# Fitting a nanobody to a YlbF family regulator

The nanobody covers a helical surface of a YlbF family regulator, where aromatic and aliphatic side chains lie among glutamines and charged residues.

Target: MTLSDHADRERVLSSTDRLVEALKSTPAVQRFAEASHRFETDPDVRSIVDALQRFQRVQQSGGMSERELEAARDAQARFRNNGVVQSFIAAQGAVQSLLQEANRVVSETLGLDFAQTGGPAGGGC

Starting binder: QVQLQESGGGLVQPGGSLRLSCAASGDVLYLIPVGWYRQAPGHQRELVAVKRGAEAPKYTESVKGRFTISRDNARKMVYLQMNSLKPEDTAVYYCNAFALIRSGSGFDAQAYWGQGTQVTVSS

Backbone model:
Amino acid sequence: MTLSDHADRERVLSSTDRLVEALKSTPAVQRFAEASHRFETDPDVRSIVDALQRFQRVQQSGGMSERELEAARDAQARFRNNGVVQSFIAAQGAVQSLLQEANRVVSETLGLDFAQTGGPAGGGC
Amino acid sequence: QVQLQESGGGLVQPGGSLRLSCAASGDVLYLIPVGWYRQAPGHQRELVAVKRGAEAPKYTESVKGRFTISRDNARKMVYLQMNSLKPEDTAVYYCNAFALIRSGSGFDAQAYWGQGTQVTVSS
Repeated sequence: MTLSDHADRERVLSSTDRLVEALKSTPAVQRFAEASHRFETDPDVRSIVDALQRFQRVQQSGGMSERELEAARDAQARFRNNGVVQSFIAAQGAVQSLLQEANRVVSETLGLDFAQTGGPAGGGC
Repeated sequence: QVQLQESGGGLVQPGGSLRLSCAASGDVLYLIPVGWYRQAPGHQRELVAVKRGAEAPKYTESVKGRFTISRDNARKMVYLQMNSLKPEDTAVYYCNAFALIRSGSGFDAQAYWGQGTQVTVSS
């Protein structure tokens, strides 16, 4: 690796640091940080998650009764309908969209698939 | 399909170190809680370390100060750094994680286990 190659790498990494700072200043990234914190500290979310983990252990030890299956479905519905969970999913999606746009610009400029964020053919995005 | 795959196990001398990795594959949005369990021959699977959220991780007493659990949600990775290994740490180590996953136009949540990785501490 020549001195010129080292300087080029450092220039790219320095520019990448500037991009990261710009991303961190966006409302999408700030809202995601807030939503992530609430998701990880909310006592209702933790209670629902503990219940879902408990049901998975019951399933592994010998299957679940119909009553237990119904309780597990109810816990899944409570998780999906929880406002903290919904806010987290929306915030994650907003950041993902921002990063996908950045990836698209890089990929088109370079003529290659930079981050390979697409799903299988027709993956909906 | 979501899968957890452990790696980084092996044979190490007493006092040595290993770093276990657990990679989540599939359409995973987020991993929390995350944990490591171990099972020695003839014993029940026991909790080693768990991280349930933003609070500090919890460890079984015999590994406190020697093992460190960490998580990288961007890469969908869970780690266990094991230092000052002892023969009694010999076991199959399993990753456990609660995964938030995409399901159609919404999402679901489920806990998963890895297949296990062998750690052997022997002189």

Every structure and binding effect here comes from computation rather than experiment. Numbering runs sequentially along each chain, not by an antibody scheme. All edits are to the binder, and each variant is compared with the current lead, initially the starting design.

## Variant 1

Problem: Binder R52, in CDR2, forms a salt bridge with target D50. Would R to S at position 52 be worth keeping?

Solution: No, predicted binding declines. Serine only grazes target D50 and Q53, so losing the charge pair probably contributes.

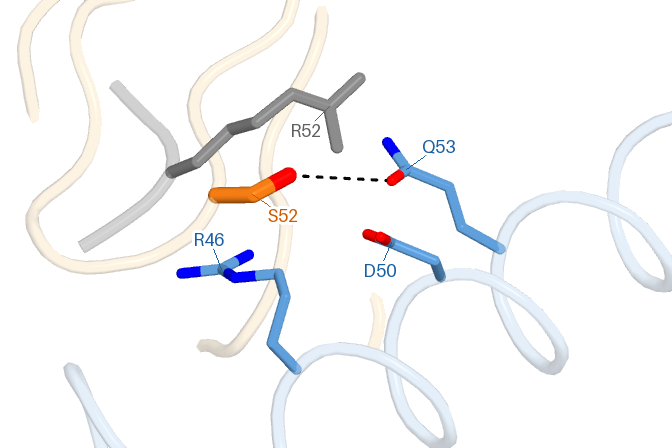
R to S at position 52, with the old side chain gray, the new orange, and target R46, D50 and Q53 blue. Dashes in these pictures mark polar contacts in a single prediction; some don't hold up in repeat predictions, and the text doesn't count them.

## Variant 2

Problem: The edits are L to H at position 29 (CDR1) and, in CDR3, N to S at 96, L to I at 100 and A to S at 109. Binder L29 and N96 make marginal contact, L100 rests against target F79, F88 and I89, and binder A109 meets target Q76 and F79. True or false: these edits boost predicted affinity.

Solution: False; modelled affinity falls. No reliable binding arrangement emerges, so contacts cannot explain why.

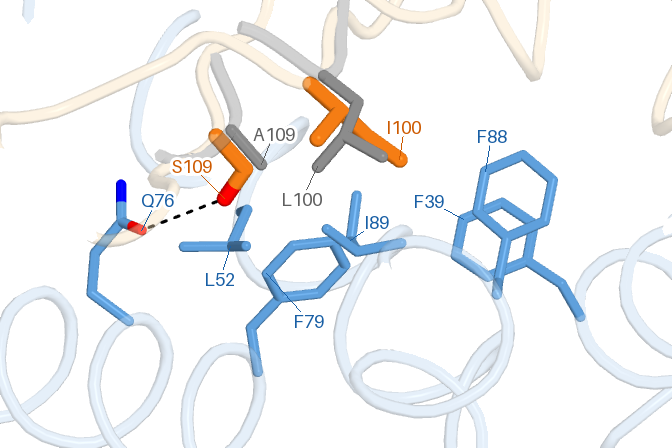
L to I at position 100 and A to S at 109, with target Q76, F79, F88 and I89.

## Variant 3

Problem: Binder F107, in CDR3, nestles against target F79, R80, V85 and I89. Is the binder improved by F to S at position 107?

Solution: It appears not; predicted binding worsens greatly. The binder's placement becomes uncertain, plausibly because small, polar serine cannot cover this largely hydrophobic patch.

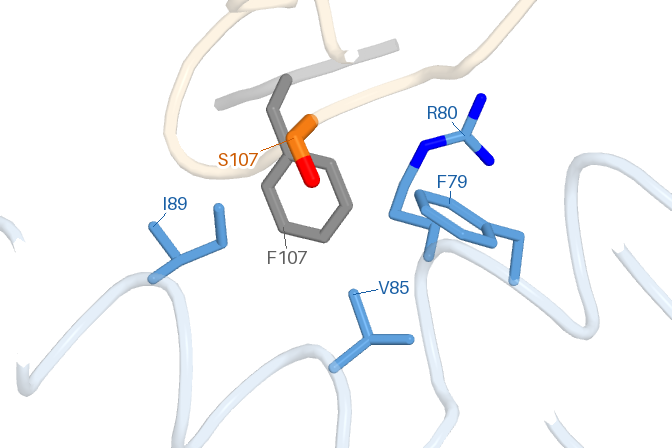
F to S at position 107, with target F79, R80, V85 and I89.

## Variant 4

Problem: The edits are R to S at position 52 and E to G at 55 in CDR2, with Q to D at 110 and A to F at 111 in CDR3. Binder R52 and E55 form salt bridges with target D50 and R46, respectively. Binder Q110 lacks steady contact, while A111 touches target Q56 and hydrogen-bonds to it through the backbone. Which way does predicted binding move?

Solution: Upward: modelled binding improves, and this becomes the current lead. Both salt bridges disappear, but binder F111 lies against target L52 and Q56, and binder D110 brushes target Q76. The ring may bury enough surface to offset the losses, though no edit can be credited alone.

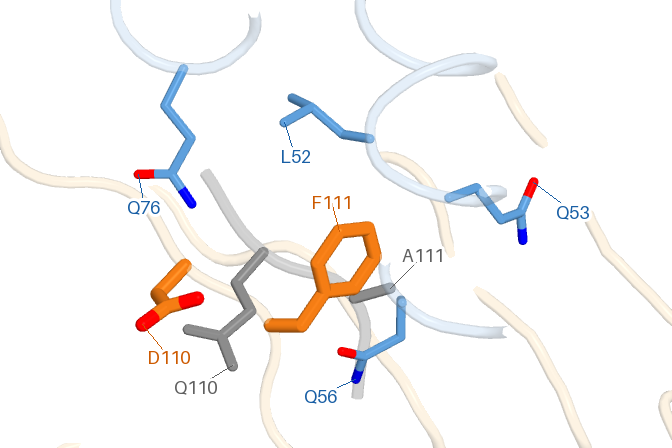
A to F at position 111 and Q to D at 110, with target L52, Q53, Q56 and Q76.

## Variant 5

Problem: Binder G53, in CDR2, skims target E40. With G to K at position 53, does the binder hold on as well as before?

Solution: No, it is predicted to hold far less well. No dependable pose emerges; perhaps this loop needs glycine's small size or flexibility.

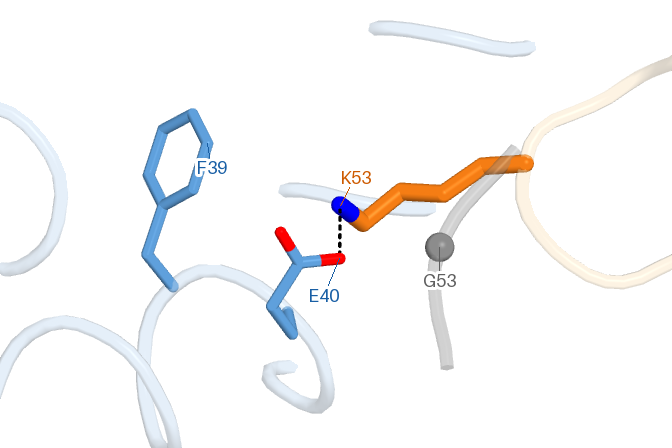
G to K at position 53, with target F39 and E40.

## Variant 6

Problem: Binder R102, in CDR3, hydrogen-bonds to target Q92. Would R to W at position 102 be worth adopting?

Solution: No, computed binding drops steeply. Tryptophan finds no stable contact, although the backbone of binder L29 now bonds to target Q92. Arginine's long, polar side chain probably suits this spot better.

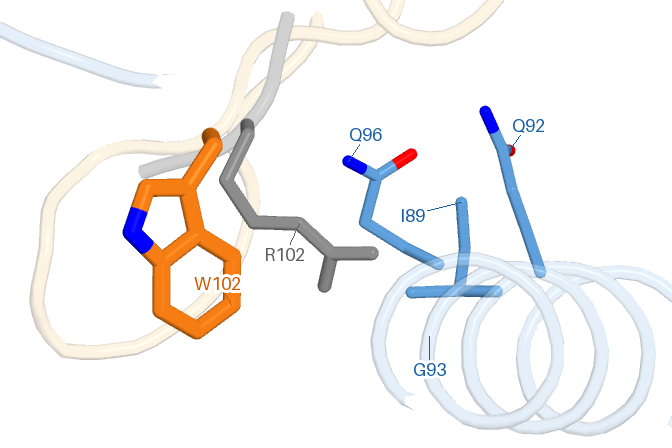
R to W at position 102, with target I89, Q92 and Q96.

## Variant 7

Problem: The edits are Y to F at position 30 and P to D at 33 in CDR1, with F to P at 98 and D to T at 110 in CDR3. In order, the old residues touch target F39, E40 and F88; V49 and Q53; L52 and F79; and, faintly, Q76. True or false: predicted affinity rises.

Solution: False; it is predicted to plunge. The binder cannot be placed reliably. Charge beside target V49 or proline replacing a ring could hurt, but neither is isolated.

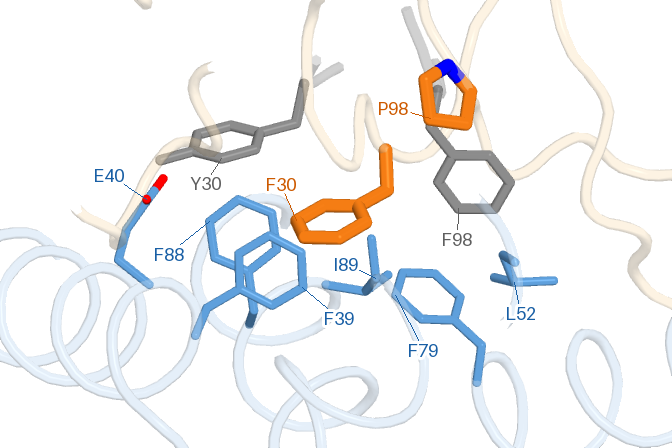
Y to F at position 30 and F to P at 98, overlaid on the earlier design's pose, with target F39, E40, L52 and F79.

## Variant 8

Problem: Binder F98 sits against target L52 and F79. Does F to I at position 98 improve the binder?

Solution: Apparently not; modelled binding is much worse, despite new contacts elsewhere. Isoleucine keeps target L52 but loses F79, suggesting that spanning both takes the ring's reach.

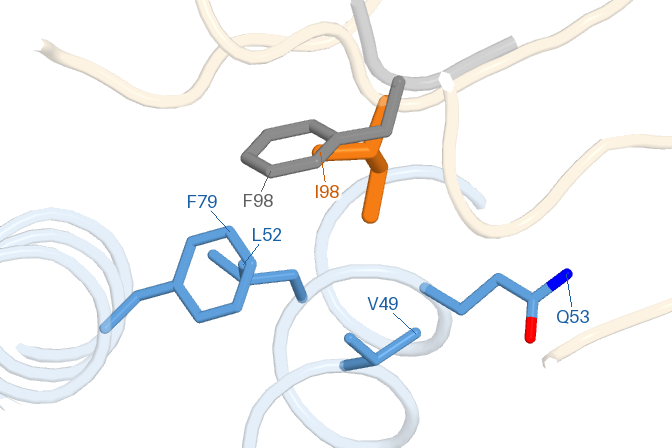
F to I at position 98, with target L52 and F79.

## Variant 9

Problem: Binder F111 contacts target L52 and Q56. In which direction does F to Y at position 111 shift predicted binding?

Solution: Downward: computed binding deteriorates. Tyrosine adds contacts with target V49 and Q53 and a backbone hydrogen bond to Q56, while binder A54 loses its bond to target E40. These mixed changes give no clear explanation.

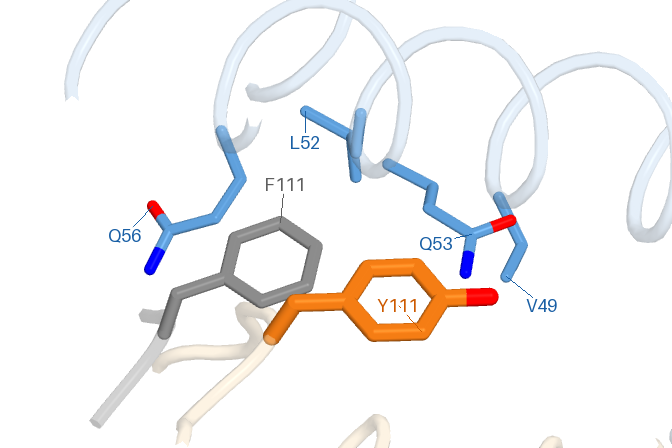
F to Y at position 111, with target V49, L52, Q53 and Q56.

## Variant 10

Problem: Binder P33 leans on target V49 and Q53. After P to T at position 33, does the binder hold on as well?

Solution: Yes, and even better in the prediction, making this the current lead. Threonine touches those residues only lightly, but binder I32 gains target V49 and F79, and binder F98 regains target V49. Removing proline may let neighbouring side chains settle closer.

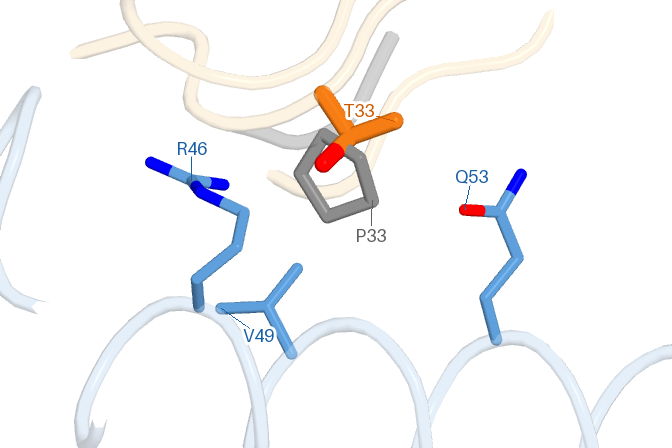
P to T at position 33, with target R46, V49 and Q53.

## Variant 11

Problem: The edits are Y to G at position 30, G to L at 53, F to W at 98 and L to F at 100. The old residues respectively meet target F39, E40 and F88; E40 and R46, lightly; V49, L52 and F79; and F88 and I89. Is the set worth keeping?

Solution: No, predicted binding declines sharply. With no trustworthy pose, a gap at binder position 30 and crowding elsewhere remain guesses.

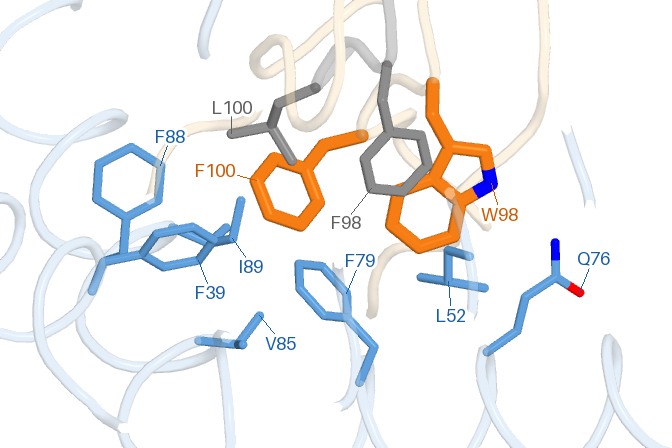
L to F at position 100 and F to W at 98, with target L52, F79, F88 and I89.

## Variant 12

Problem: The edits are L to G at position 29, I to L at 32, G to S at 53 and F to Y at 98. The backbone of binder L29 bonds to target Q92, and binder I32 contacts target F39, V49 and F79. Binder G53 and F98 sit as just described. True or false: predicted affinity increases.

Solution: False; computed affinity falls a long way. The pose is unresolved, leaving the cause unclear.

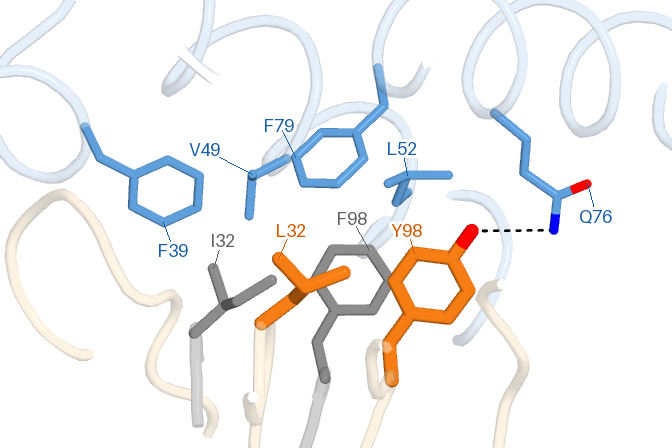
I to L at position 32 and F to Y at 98, with target F39, V49, L52 and F79.

## Variant 13

Problem: Binder Y30 lies against target F39, E40 and F88, hydrogen-bonding to E40. Is Y to F at position 30, by itself, an improvement?

Solution: It appears not; predicted binding worsens. The ring keeps its contacts, but hydrogen bonds to target E40 vanish both here and at binder A54, so the hydroxyl probably matters.

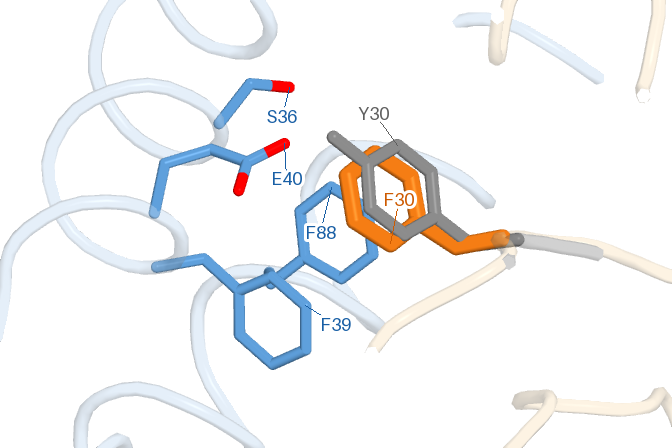
Y to F at position 30, with target S36, F39, E40 and F88.

## Variant 14

Problem: Binder I32, in CDR1, touches target F39, V49 and F79. Which way does I to V at position 32 move predicted binding?

Solution: Upward: modelled binding improves, and this becomes the current lead. Valine retains target F39 and V49 but loses F79. A smaller branched residue may fit more easily, though the contacts do not explain the gain.

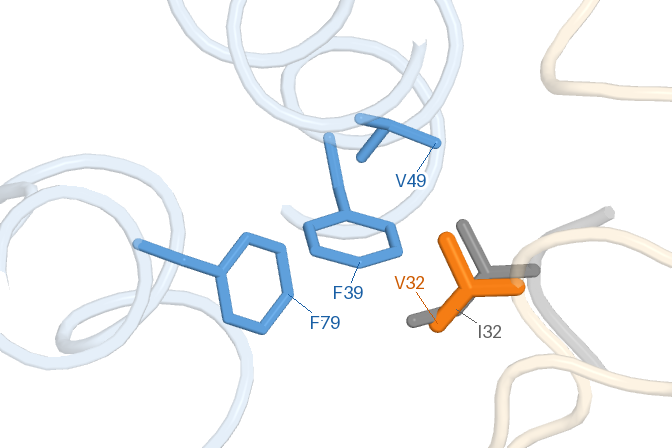
I to V at position 32, with target F39, V49 and F79.

## Variant 15

Problem: Binder A54, in CDR2, rests on target E40, and their backbones share a hydrogen bond. Does A to G at position 54 preserve the hold?

Solution: No, the predicted hold weakens. Glycine keeps that bond and adds another to target E40 but loses the packing, suggesting that alanine's methyl group is useful.

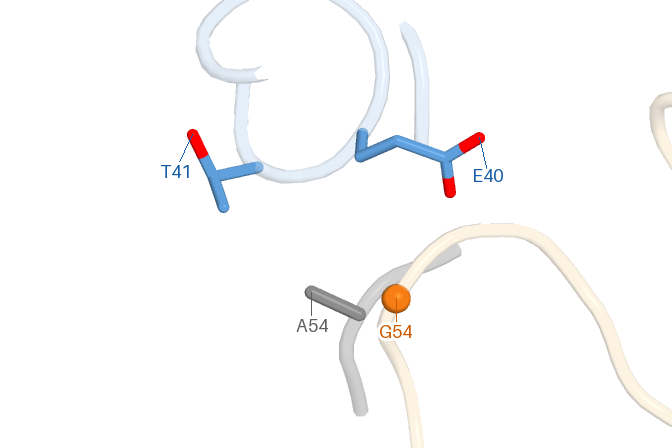
A to G at position 54, with target E40 and T41.

## Variant 16

Problem: Binder Y30 still contacts target F39, E40 and F88, with its hydrogen bond intact. With binder V32 in place, is Y to F at position 30 worth adopting?

Solution: No, computed binding declines again. The bond to target E40 goes while binder A54 keeps its own, pointing more directly to the hydroxyl.

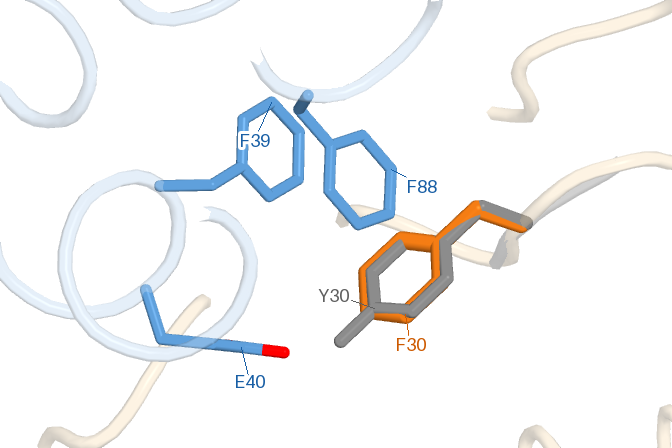
Y to F at position 30, with target F39, E40 and F88.

## What the target wants

Variant 14 is the best design, with far better predicted binding than the start and a confidently modelled interface. Its edits leave the binder with V32, T33, S52, G55, D110 and F111.

Final binder: QVQLQESGGGLVQPGGSLRLSCAASGDVLYLVTVGWYRQAPGHQRELVAVKSGAGAPKYTESVKGRFTISRDNARKMVYLQMNSLKPEDTAVYYCNAFALIRSGSGFDADFYWGQGTQVTVSS

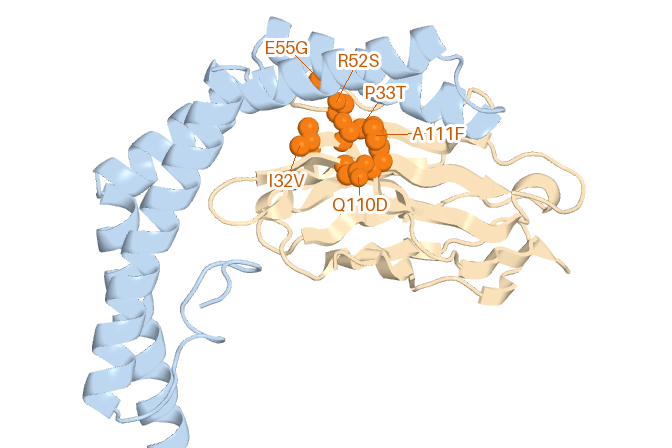
The final complex, with the target pale blue, the binder pale orange and side chains differing from the start as orange spheres.

The predictions favor hydrophobic coverage from CDR3: binder F98 on target L52 and F79, and binder F107 on target R80, V85 and I89. Binder L100, never edited alone, covers target F79 and F88. At binder position 111, beside target L52, Q53 and Q56, phenylalanine is preferred to tyrosine. In CDR1, valine is favored at 32 and threonine at 33.

Target E40 anchors the modelled polar contacts, engaging the binder's Y30 hydroxyl, A54 backbone and framework R71. Binder D108 also pairs with target R80. The salt bridges to target D50 and R46 appear expendable only with compensating edits, on the limited evidence here.

The predictions argue against stripping the binder's rings at 98 or 107, its hydroxyl at 30 or its methyl at 54, and against lysine at 53 or tryptophan at 102. Added contacts alone do not guarantee better predicted binding.